Fitting a nanobody to N-acetylglutamate synthase

A protein surface that mixes charged and oily side chains poses a chemical problem: a binder must cover the nonpolar patches without stripping water from charges that it cannot pair. This site on N-acetylglutamate synthase from Posidoniimonas polymericola is such a surface, assembled from helices, strands and loops.

The target sequence is: MRETGPVTANRGGPTGDPDGDLPGNKNPTAGKPSTPFSAMLTFHVNEPAHLDAFIALNEAWITEYFELEEGDRRLAADPGAIARSGGVVISAIEDGEVVGVGAVVPLEDGVCDFIRFAVDPSRRSQGIGRQIINLAIEHARAMGGKQLTLYTNTKLEAAQSLYKSLGFVVTHRGPHHEYRRPDLVMSLDL

The starting nanobody is: QVQLQESGGGLVQPGGSLRLSCAASGRIFRRSDMSWFRQAPGKEREFVAVADGLFGKTFYADSVQGRFTVSRDDAKNTVYLQMNSLKPEDTAVYYCAISRSFDRFSAFYYWGQGTQVTVSS

Backbone model:
Amino acid sequence: MRETGPVTANRGGPTGDPDGDLPGNKNPTAGKPSTPFSAMLTFHVNEPAHLDAFIALNEAWITEYFELEEGDRRLAADPGAIARSGGVVISAIEDGEVVGVGAVVPLEDGVCDFIRFAVDPSRRSQGIGRQIINLAIEHARAMGGKQLTLYTNTKLEAAQSLYKSLGFVVTHRGPHHEYRRPDLVMSLDL
Amino acid sequence: QVQLQESGGGLVQPGGSLRLSCAASGRIFRRSDMSWFRQAPGKEREFVAVADGLFGKTFYADSVQGRFTVSRDDAKNTVYLQMNSLKPEDTAVYYCAISRSFDRFSAFYYWGQGTQVTVSS
Repeated sequence: MRETGPVTANRGGPTGDPDGDLPGNKNPTAGKPSTPFSAMLTFHVNEPAHLDAFIALNEAWITEYFELEEGDRRLAADPGAIARSGGVVISAIEDGEVVGVGAVVPLEDGVCDFIRFAVDPSRRSQGIGRQIINLAIEHARAMGGKQLTLYTNTKLEAAQSLYKSLGFVVTHRGPHHEYRRPDLVMSLDL
Repeated sequence: QVQLQESGGGLVQPGGSLRLSCAASGRIFRRSDMSWFRQAPGKEREFVAVADGLFGKTFYADSVQGRFTVSRDDAKNTVYLQMNSLKPEDTAVYYCAISRSFDRFSAFYYWGQGTQVTVSS
């Protein structure tokens, strides 16, 4: 079963209309040098072509700080299952490359999980992560979610600061055990 | 709080079969993974099988593929492991585990107490 019709930011962009300098839509300012198009971020939902990058971006930071676990391998073997189960995979594209990703999975009782959030390290501090999380919040609400939760680790300080700035609060500290890497649960009421 | 109770372990001859079960009490999400792990003496705990809550699929370690079958009954919050064609190398304490979802920290498990499986002639 294949997911189709992903939402793309191409239709609306993150902040509204493009400058109007689309190819073929020229004002007659002949003789002036054209300003080159700046690369633009576009956002996509459940785009199968972005799933390899979705896995790769997440595995990069996991292996930097932790080790891959069986759940990571199961997801890598079938990343399209998120969309098939009613979830969304969000991807941010810049210069033809996937530079940020995140996913929302609906559970039961109005709970949605925000998972597999990663931004290309060379593109951090450019607001990509905030935009991905804001889209995740919108999708969680559209799924009928009452709460959006995430698991994180206190070692990931920049991510925690971002979550707090968006209204997430700590709701639980998980016990340490041999094969776990999270030590923090944060939640946002929707 | 989730509590897990395994049962069905014991002594069996090579080639024999056992069926393990693990009942969970407390609240769990239906999209939680219900997994089996095992730990042989002197070895690290290793993955055996999972009945995946998010994707609706089952996955197995290579060493048990084709011999073990995991299943779940969500109405009873119970996971089962049917073990066939048992070998001495399957001897271990078997643990059930429940995790919440597929995130990068899916190591947030609730663990059972374990049940001993011994395969010897």

All structures and binding outcomes here are computed rather than measured. Each trial mutates the template, meaning the best nanobody so far, in its binding loops CDR1, CDR2 and CDR3. Numbering is sequential along each chain and follows no antibody scheme.

In trial 1, what Ala107Glu/Tyr109Ser does to predicted binding is weaken it. The mutations add a negative charge to CDR3 and remove an aromatic ring. Neither the starting nanobody nor the variant can be placed reliably on the target, so contacts cannot explain the loss. The starting design remains the template.

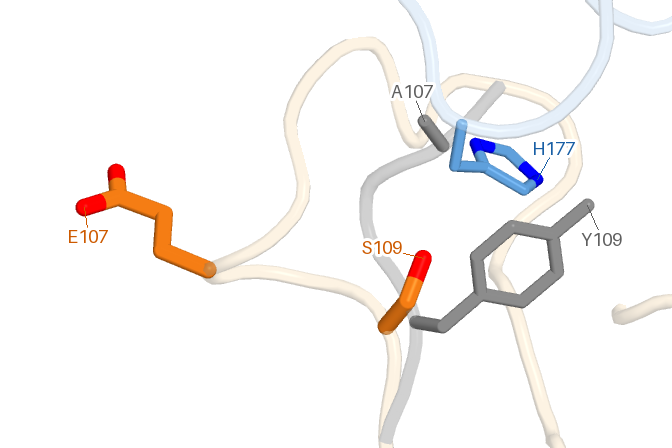
Ala107Glu/Tyr109Ser near target His177, with the old binder laid onto the new pose, old side chains in gray, new ones in orange and target residues in blue. Dashes in these pictures mark polar contacts in a single prediction; some don't hold up in repeat predictions, and the text doesn't count them.

Trial 2 sets Asp103Asn/Ala107Gly against the template: predicted binding is stronger. A credible binding pose now emerges, in which Asn103 of CDR3 rests against target Ile115 and Tyr151, while the binder's Gly107 grazes target Tyr179, Arg180 and Pro182. A neutral amide is generally cheaper to bury than a carboxylate, and glycine may let the loop bend more freely. Either could be responsible, and both are carried forward.

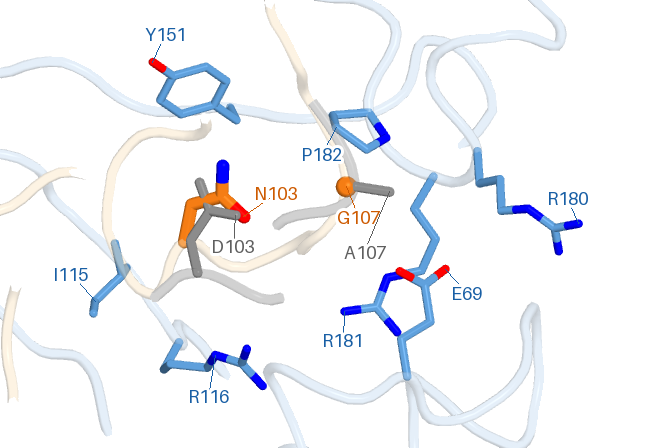
Asp103Asn/Ala107Gly with target residues including Ile115, Tyr151, Arg180 and Pro182.

For trial 3, let's talk about Phe29Tyr/Arg31Lys/Tyr109Pro. It is predicted to hurt binding. In the template's CDR1, Phe29 lies against target Leu107, Glu108 and Val111, and Arg31 hydrogen-bonds to the target backbone at Ser85 and Pro106. In CDR3, the backbone of Tyr109 bonds to target Tyr179. The variant has no dependable pose, leaving the cause unclear, and the template stands.

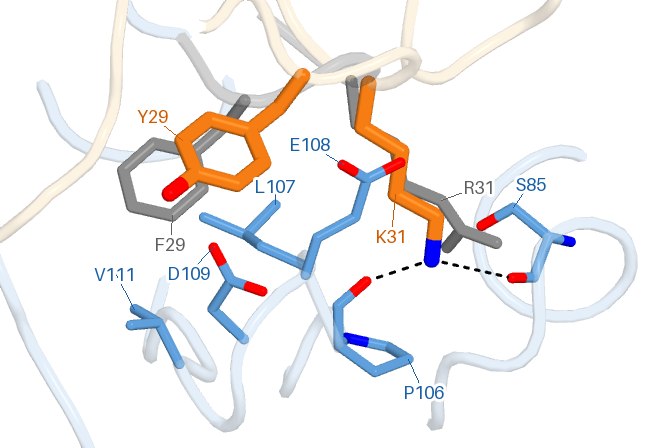
Arg31Lys and Phe29Tyr beside target Ser85, Pro106, Leu107, Glu108 and Val111.

Trial 4 examines Phe55Ile/Ser101Glu/Arg104Gly, and the result is a predicted gain over the template. The nanobody shifts, and its CDR2 residue 55 moves from target Ala81 to Asp78. Where the binder's Ser101 only brushed target Ile115, its Glu101 pairs backbone to backbone with target Met1 and Arg2. The binder's Arg104 leaned on target Trp61 and bonded to the backbone of target Phe117; the glycine instead uses its own backbone to bond to target Arg181.

Packing is lost at binder Leu54, Phe102 and Phe108, so the new backbone bonds may be compensating. No mutation can be credited alone, and all three enter the template.

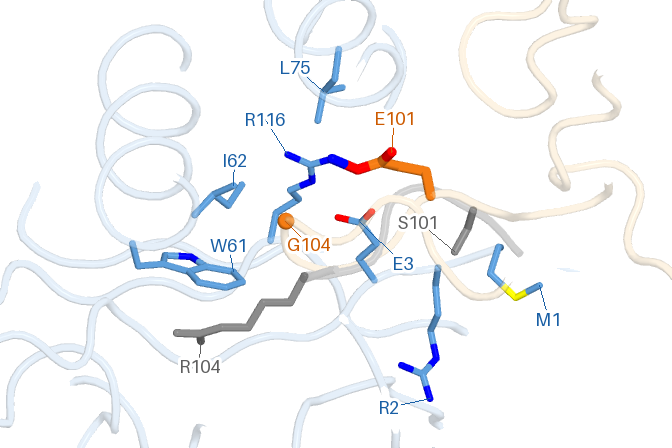
Arg104Gly and Ser101Glu with target residues including Met1, Arg2 and Trp61.

In trial 5, the Glu101Ser variant is expected to bind more avidly than the template. The restored serine gives up the bonds to target Met1 and Arg2 and finds no steady partner. However, the pose shifts again, bringing binder Arg100 against target Leu107 and letting the backbone of binder Phe102 bond to target Arg116. The small, neutral side chain may help its neighbors settle. Serine is kept, a reminder that a favorable set can contain a mutation worth undoing.

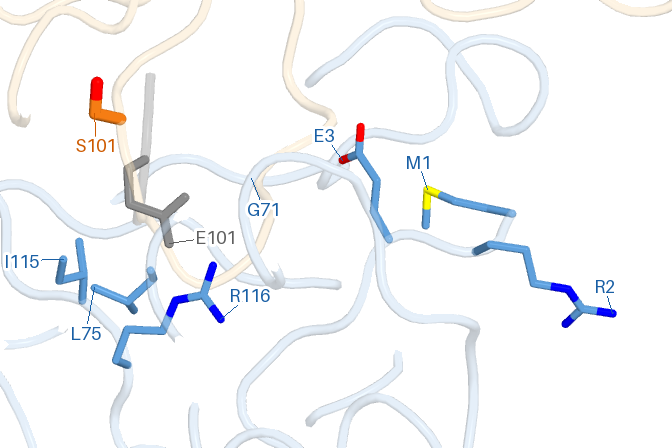
Glu101Ser with target residues including Met1, Arg2, Ile115 and Arg116.

In trial 6, what Ile28Tyr/Phe59Gln/Phe108Leu does to modelled binding is weaken it greatly. Binder residue 28 only skims target Glu108 in either form, and binder residue 59 stays against target Arg74, adding a hydrogen bond as glutamine. The binder's Leu108 retains target Tyr151 and Val185 but loses Pro182. As the pose shifts, binder Asp52 and Tyr109 gain packing, while binder Leu54 leaves target Ile82. These mixed changes do not readily explain so large a drop, and the set is discarded.

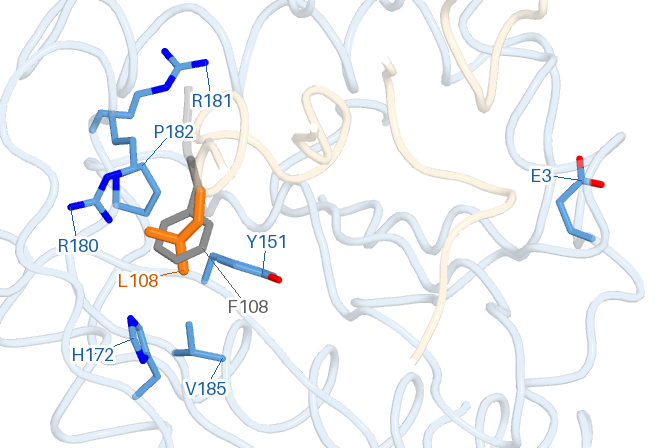
Phe108Leu among target Tyr151, His172, Pro182 and Val185.

Trial 7 sets Phe29Tyr/Arg31Lys/Tyr109Pro against the current template: predicted binding is stronger. The binder's Tyr29 covers the same patch as phenylalanine did. Its Lys31 preserves the bonds to the backbone of target Ser85 and Pro106 and adds packing against target Val105. Its Pro109 sits against target Arg180, whereas the tyrosine had only slight contact with target Arg181.

All three are adopted. These are the very mutations that fare poorly in trial 3, and the two templates differ only by Phe55Ile/Arg104Gly. The value of a mutation depends on its background, here perhaps because CDR3 lies differently.

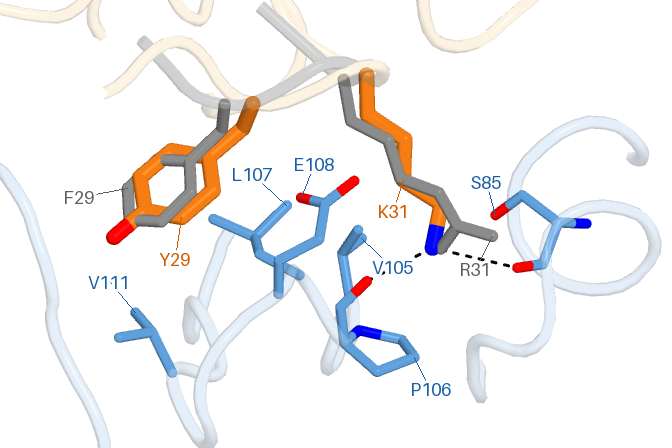
Arg31Lys and Phe29Tyr beside target Ser85, Val105, Pro106, Leu107 and Val111.

Trial 8 examines Ile55Phe/Phe105Arg/Phe108Trp, and the result is a large predicted loss. In the template, Ile55 touches target Arg74, Phe105 nestles among target residues including Trp61, Tyr151 and Pro182, and Phe108 spans a patch that includes target Tyr151, His172 and Val185. The variant cannot be positioned with confidence. Putting a charge in place of the well-packed ring of binder Phe105 is a plausible cause, although added bulk at the other positions could contribute. The template is unchanged.

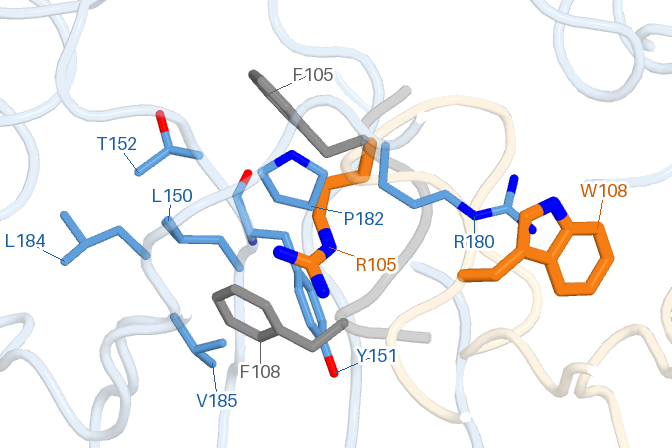
Phe105Arg and Phe108Trp, laid onto the earlier pose, near target Tyr151, Thr152, Pro182 and Val185.

In trial 9, the Phe108Leu variant is expected to bind about as well as the template. Leucine trades the ring's broad footprint for a narrower one on target Arg180 and Pro182, so a residue with extensive contacts is not necessarily indispensable. This hints that the other mutations matter in trial 6, though that background differs. The template keeps phenylalanine.

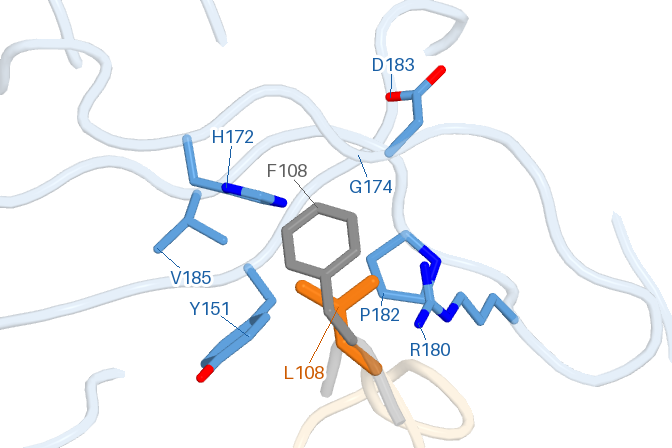
Phe108Leu with target Tyr151, His172, Arg180, Pro182 and Val185.

In trial 10, what Arg30Met/Phe102Pro/Gly107Met does to computed binding is weaken it. Binder Met30 keeps a backbone bond to target Glu108 but cannot form arginine's salt bridge. Binder Pro102, lacking both an aromatic ring and a backbone NH, loses the packing against target Ile115 and the bond to target Arg116. Binder Met107 does press against target Pro182, but in the shifted pose binder Ser101 swaps its bonds to target Arg74 and Arg116 for bonding to target Asp113, and binder Phe105 leaves target Tyr151. The cost may be spread across both loops, and nothing is retained.

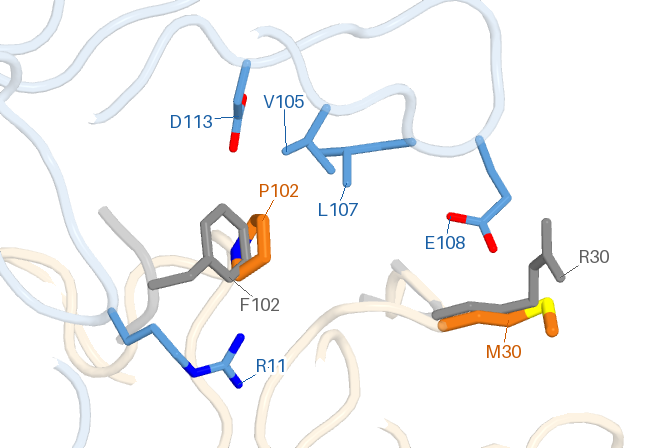
Phe102Pro and Arg30Met near target Val105, Leu107, Glu108 and Asp113, with the old binder laid onto the new pose.

Trial 11 sets Leu54Arg/Phe105Gln/Phe108Pro against the template: predicted binding is far weaker. The mutations put a charge where binder Leu54 meets target Ala81 and remove both CDR3 rings that lie against target Tyr151 and Pro182. No reliable pose remains. As in trial 8, a polar replacement for binder Phe105 accompanies a steep decline, but neither trial isolates it. The template stays.

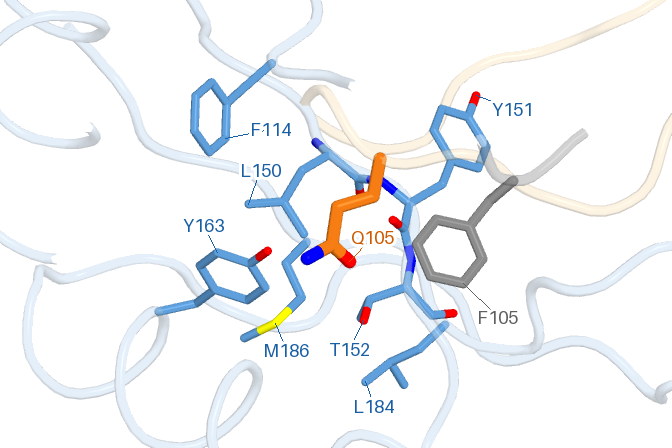
Phe105Gln, laid onto the earlier pose, near target Leu150, Tyr151, Thr152 and Leu184.

Trial 12 examines Ser101Glu/Phe102Leu/Asn103Pro, and the result is a predicted loss. In this template, Ser101 bonds to target Arg74 and Arg116, whereas glutamate bonds to target Tyr151. Binder residue 102 also moves to that tyrosine, leaving target Val105, Ile115 and Arg116, and binder Pro103 merely grazes target Leu107 and Asp113. With the pose displaced, binder Arg100 loses its salt bridge to target Asp113 and its hold on target Tyr151. This stretch of CDR3 seems to work as a unit, and it is left as it was.

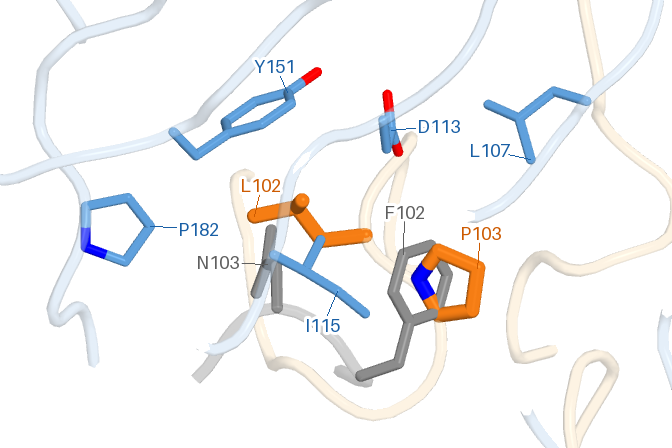
Phe102Leu and Asn103Pro near target Leu107, Asp113, Ile115 and Tyr151, with the old binder laid onto the new pose.

In trial 13, the Arg100Phe/Phe108Trp variant is expected to bind about as well as the template. The pose shifts, and binder Phe100 forfeits the salt bridge to target Asp113 and hardly reaches target Tyr151. Binder Trp108 retains broad packing and adds hydrogen bonds to target His172 and Tyr179. A gain may be cancelling a loss, or both mutations may matter little. Neither is adopted.

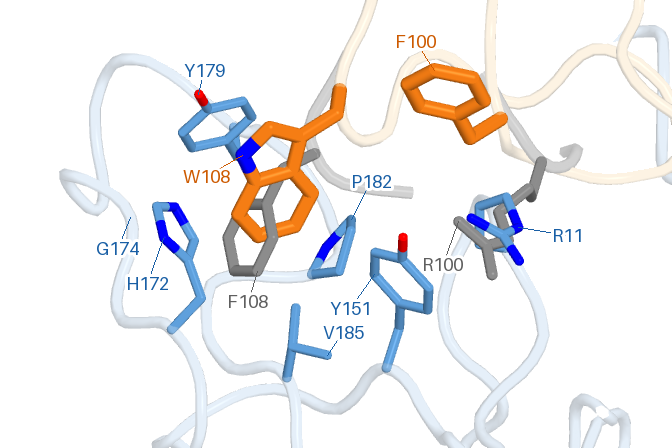
Phe108Trp and Arg100Phe with target Tyr151, His172, Tyr179 and Val185.

In trial 14, what Arg30Lys does to predicted binding is leave it about as is. Lysine keeps the backbone bond to target Glu108 and rests against that residue without a salt bridge, while binder Phe108 slips off target Tyr151. The salt bridge thus appears dispensable, at least while the positive charge remains. Arginine stays in the template.

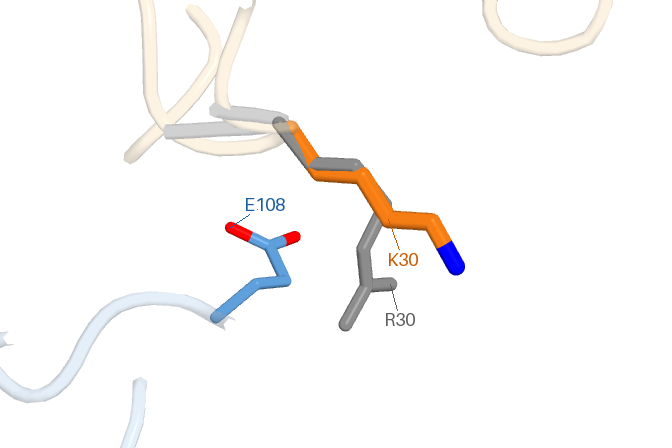
Arg30Lys beside target Glu108.

For trial 15, let's talk about Asp33Tyr/Asp52Trp/Pro109Tyr. It is predicted to hurt binding severely. The template's Asp33 and Asp52 both form salt bridges with target Arg74, and its Pro109 rests on target Arg180. With aromatics in their place, no trustworthy pose is found. Crowding target Arg74 while removing its countercharges is a likely explanation, though losing the proline may also count. The set is rejected.

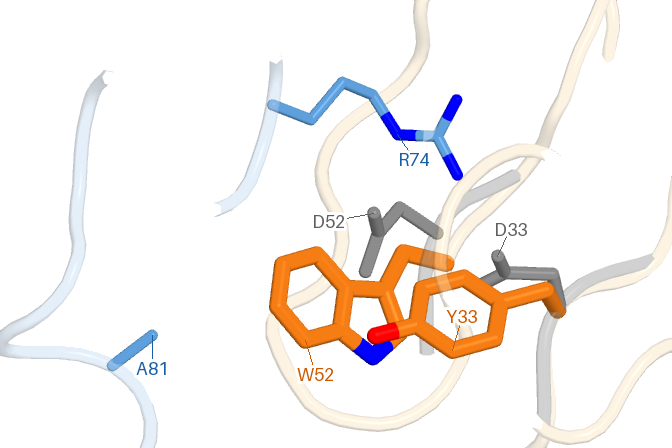
Asp52Trp and Asp33Tyr, laid onto the earlier pose, near target Arg74 and Ala81.

The best design overall is the one from trial 7, which carries Phe29Tyr/Arg31Lys/Phe55Ile/Asp103Asn/Arg104Gly/Ala107Gly/Tyr109Pro. Its predicted binding is far better than that of the starting nanobody, and its interface is modelled with moderate confidence.

Its sequence is: QVQLQESGGGLVQPGGSLRLSCAASGRIYRKSDMSWFRQAPGKEREFVAVADGLIGKTFYADSVQGRFTVSRDDAKNTVYLQMNSLKPEDTAVYYCAISRSFNGFSGFPYWGQGTQVTVSS

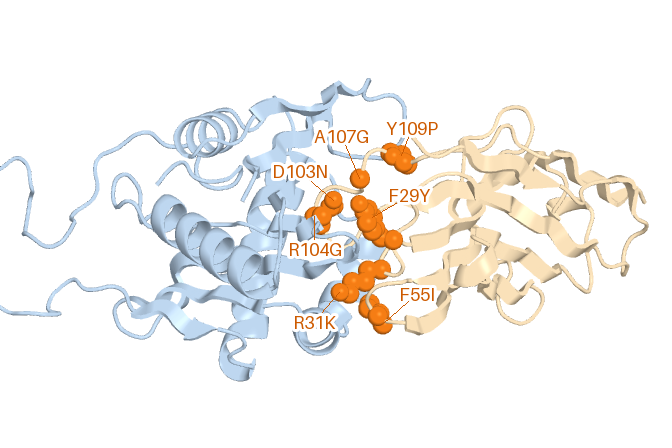
The whole final complex, with the target in pale blue, the binder in pale orange and side chains that differ from the start as orange spheres.

The predictions favor a binder that answers each part of this site with matching chemistry. Around target Arg74, that means acidic side chains at binder positions 33 and 52, flanked by the binder's nonpolar Val50, Ile55 and Phe59. Along the target strand bearing Leu107, it means an aromatic ring at binder position 29 and a long hydrogen-bond donor at 31, with basic residues at 27 and 30 facing target Asp109 and Glu108.

In CDR3, the predictions favor a small serine at 101, phenylalanines at 102 and 105 for the surfaces around target Ile115 and Tyr151, and a neutral amide at 103. Glycines at binder positions 104 and 107 and proline at 109 complete the loop, although each is supported only in combination. Binder position 108 appears to accept hydrophobic side chains of several sizes. The clearest single thing to avoid in the binder is glutamate at 101. The grouped mutations also argue against polar residues at 105, prolines at 102, 103 or 108, and bulky aromatics in place of the aspartates that pair with target Arg74.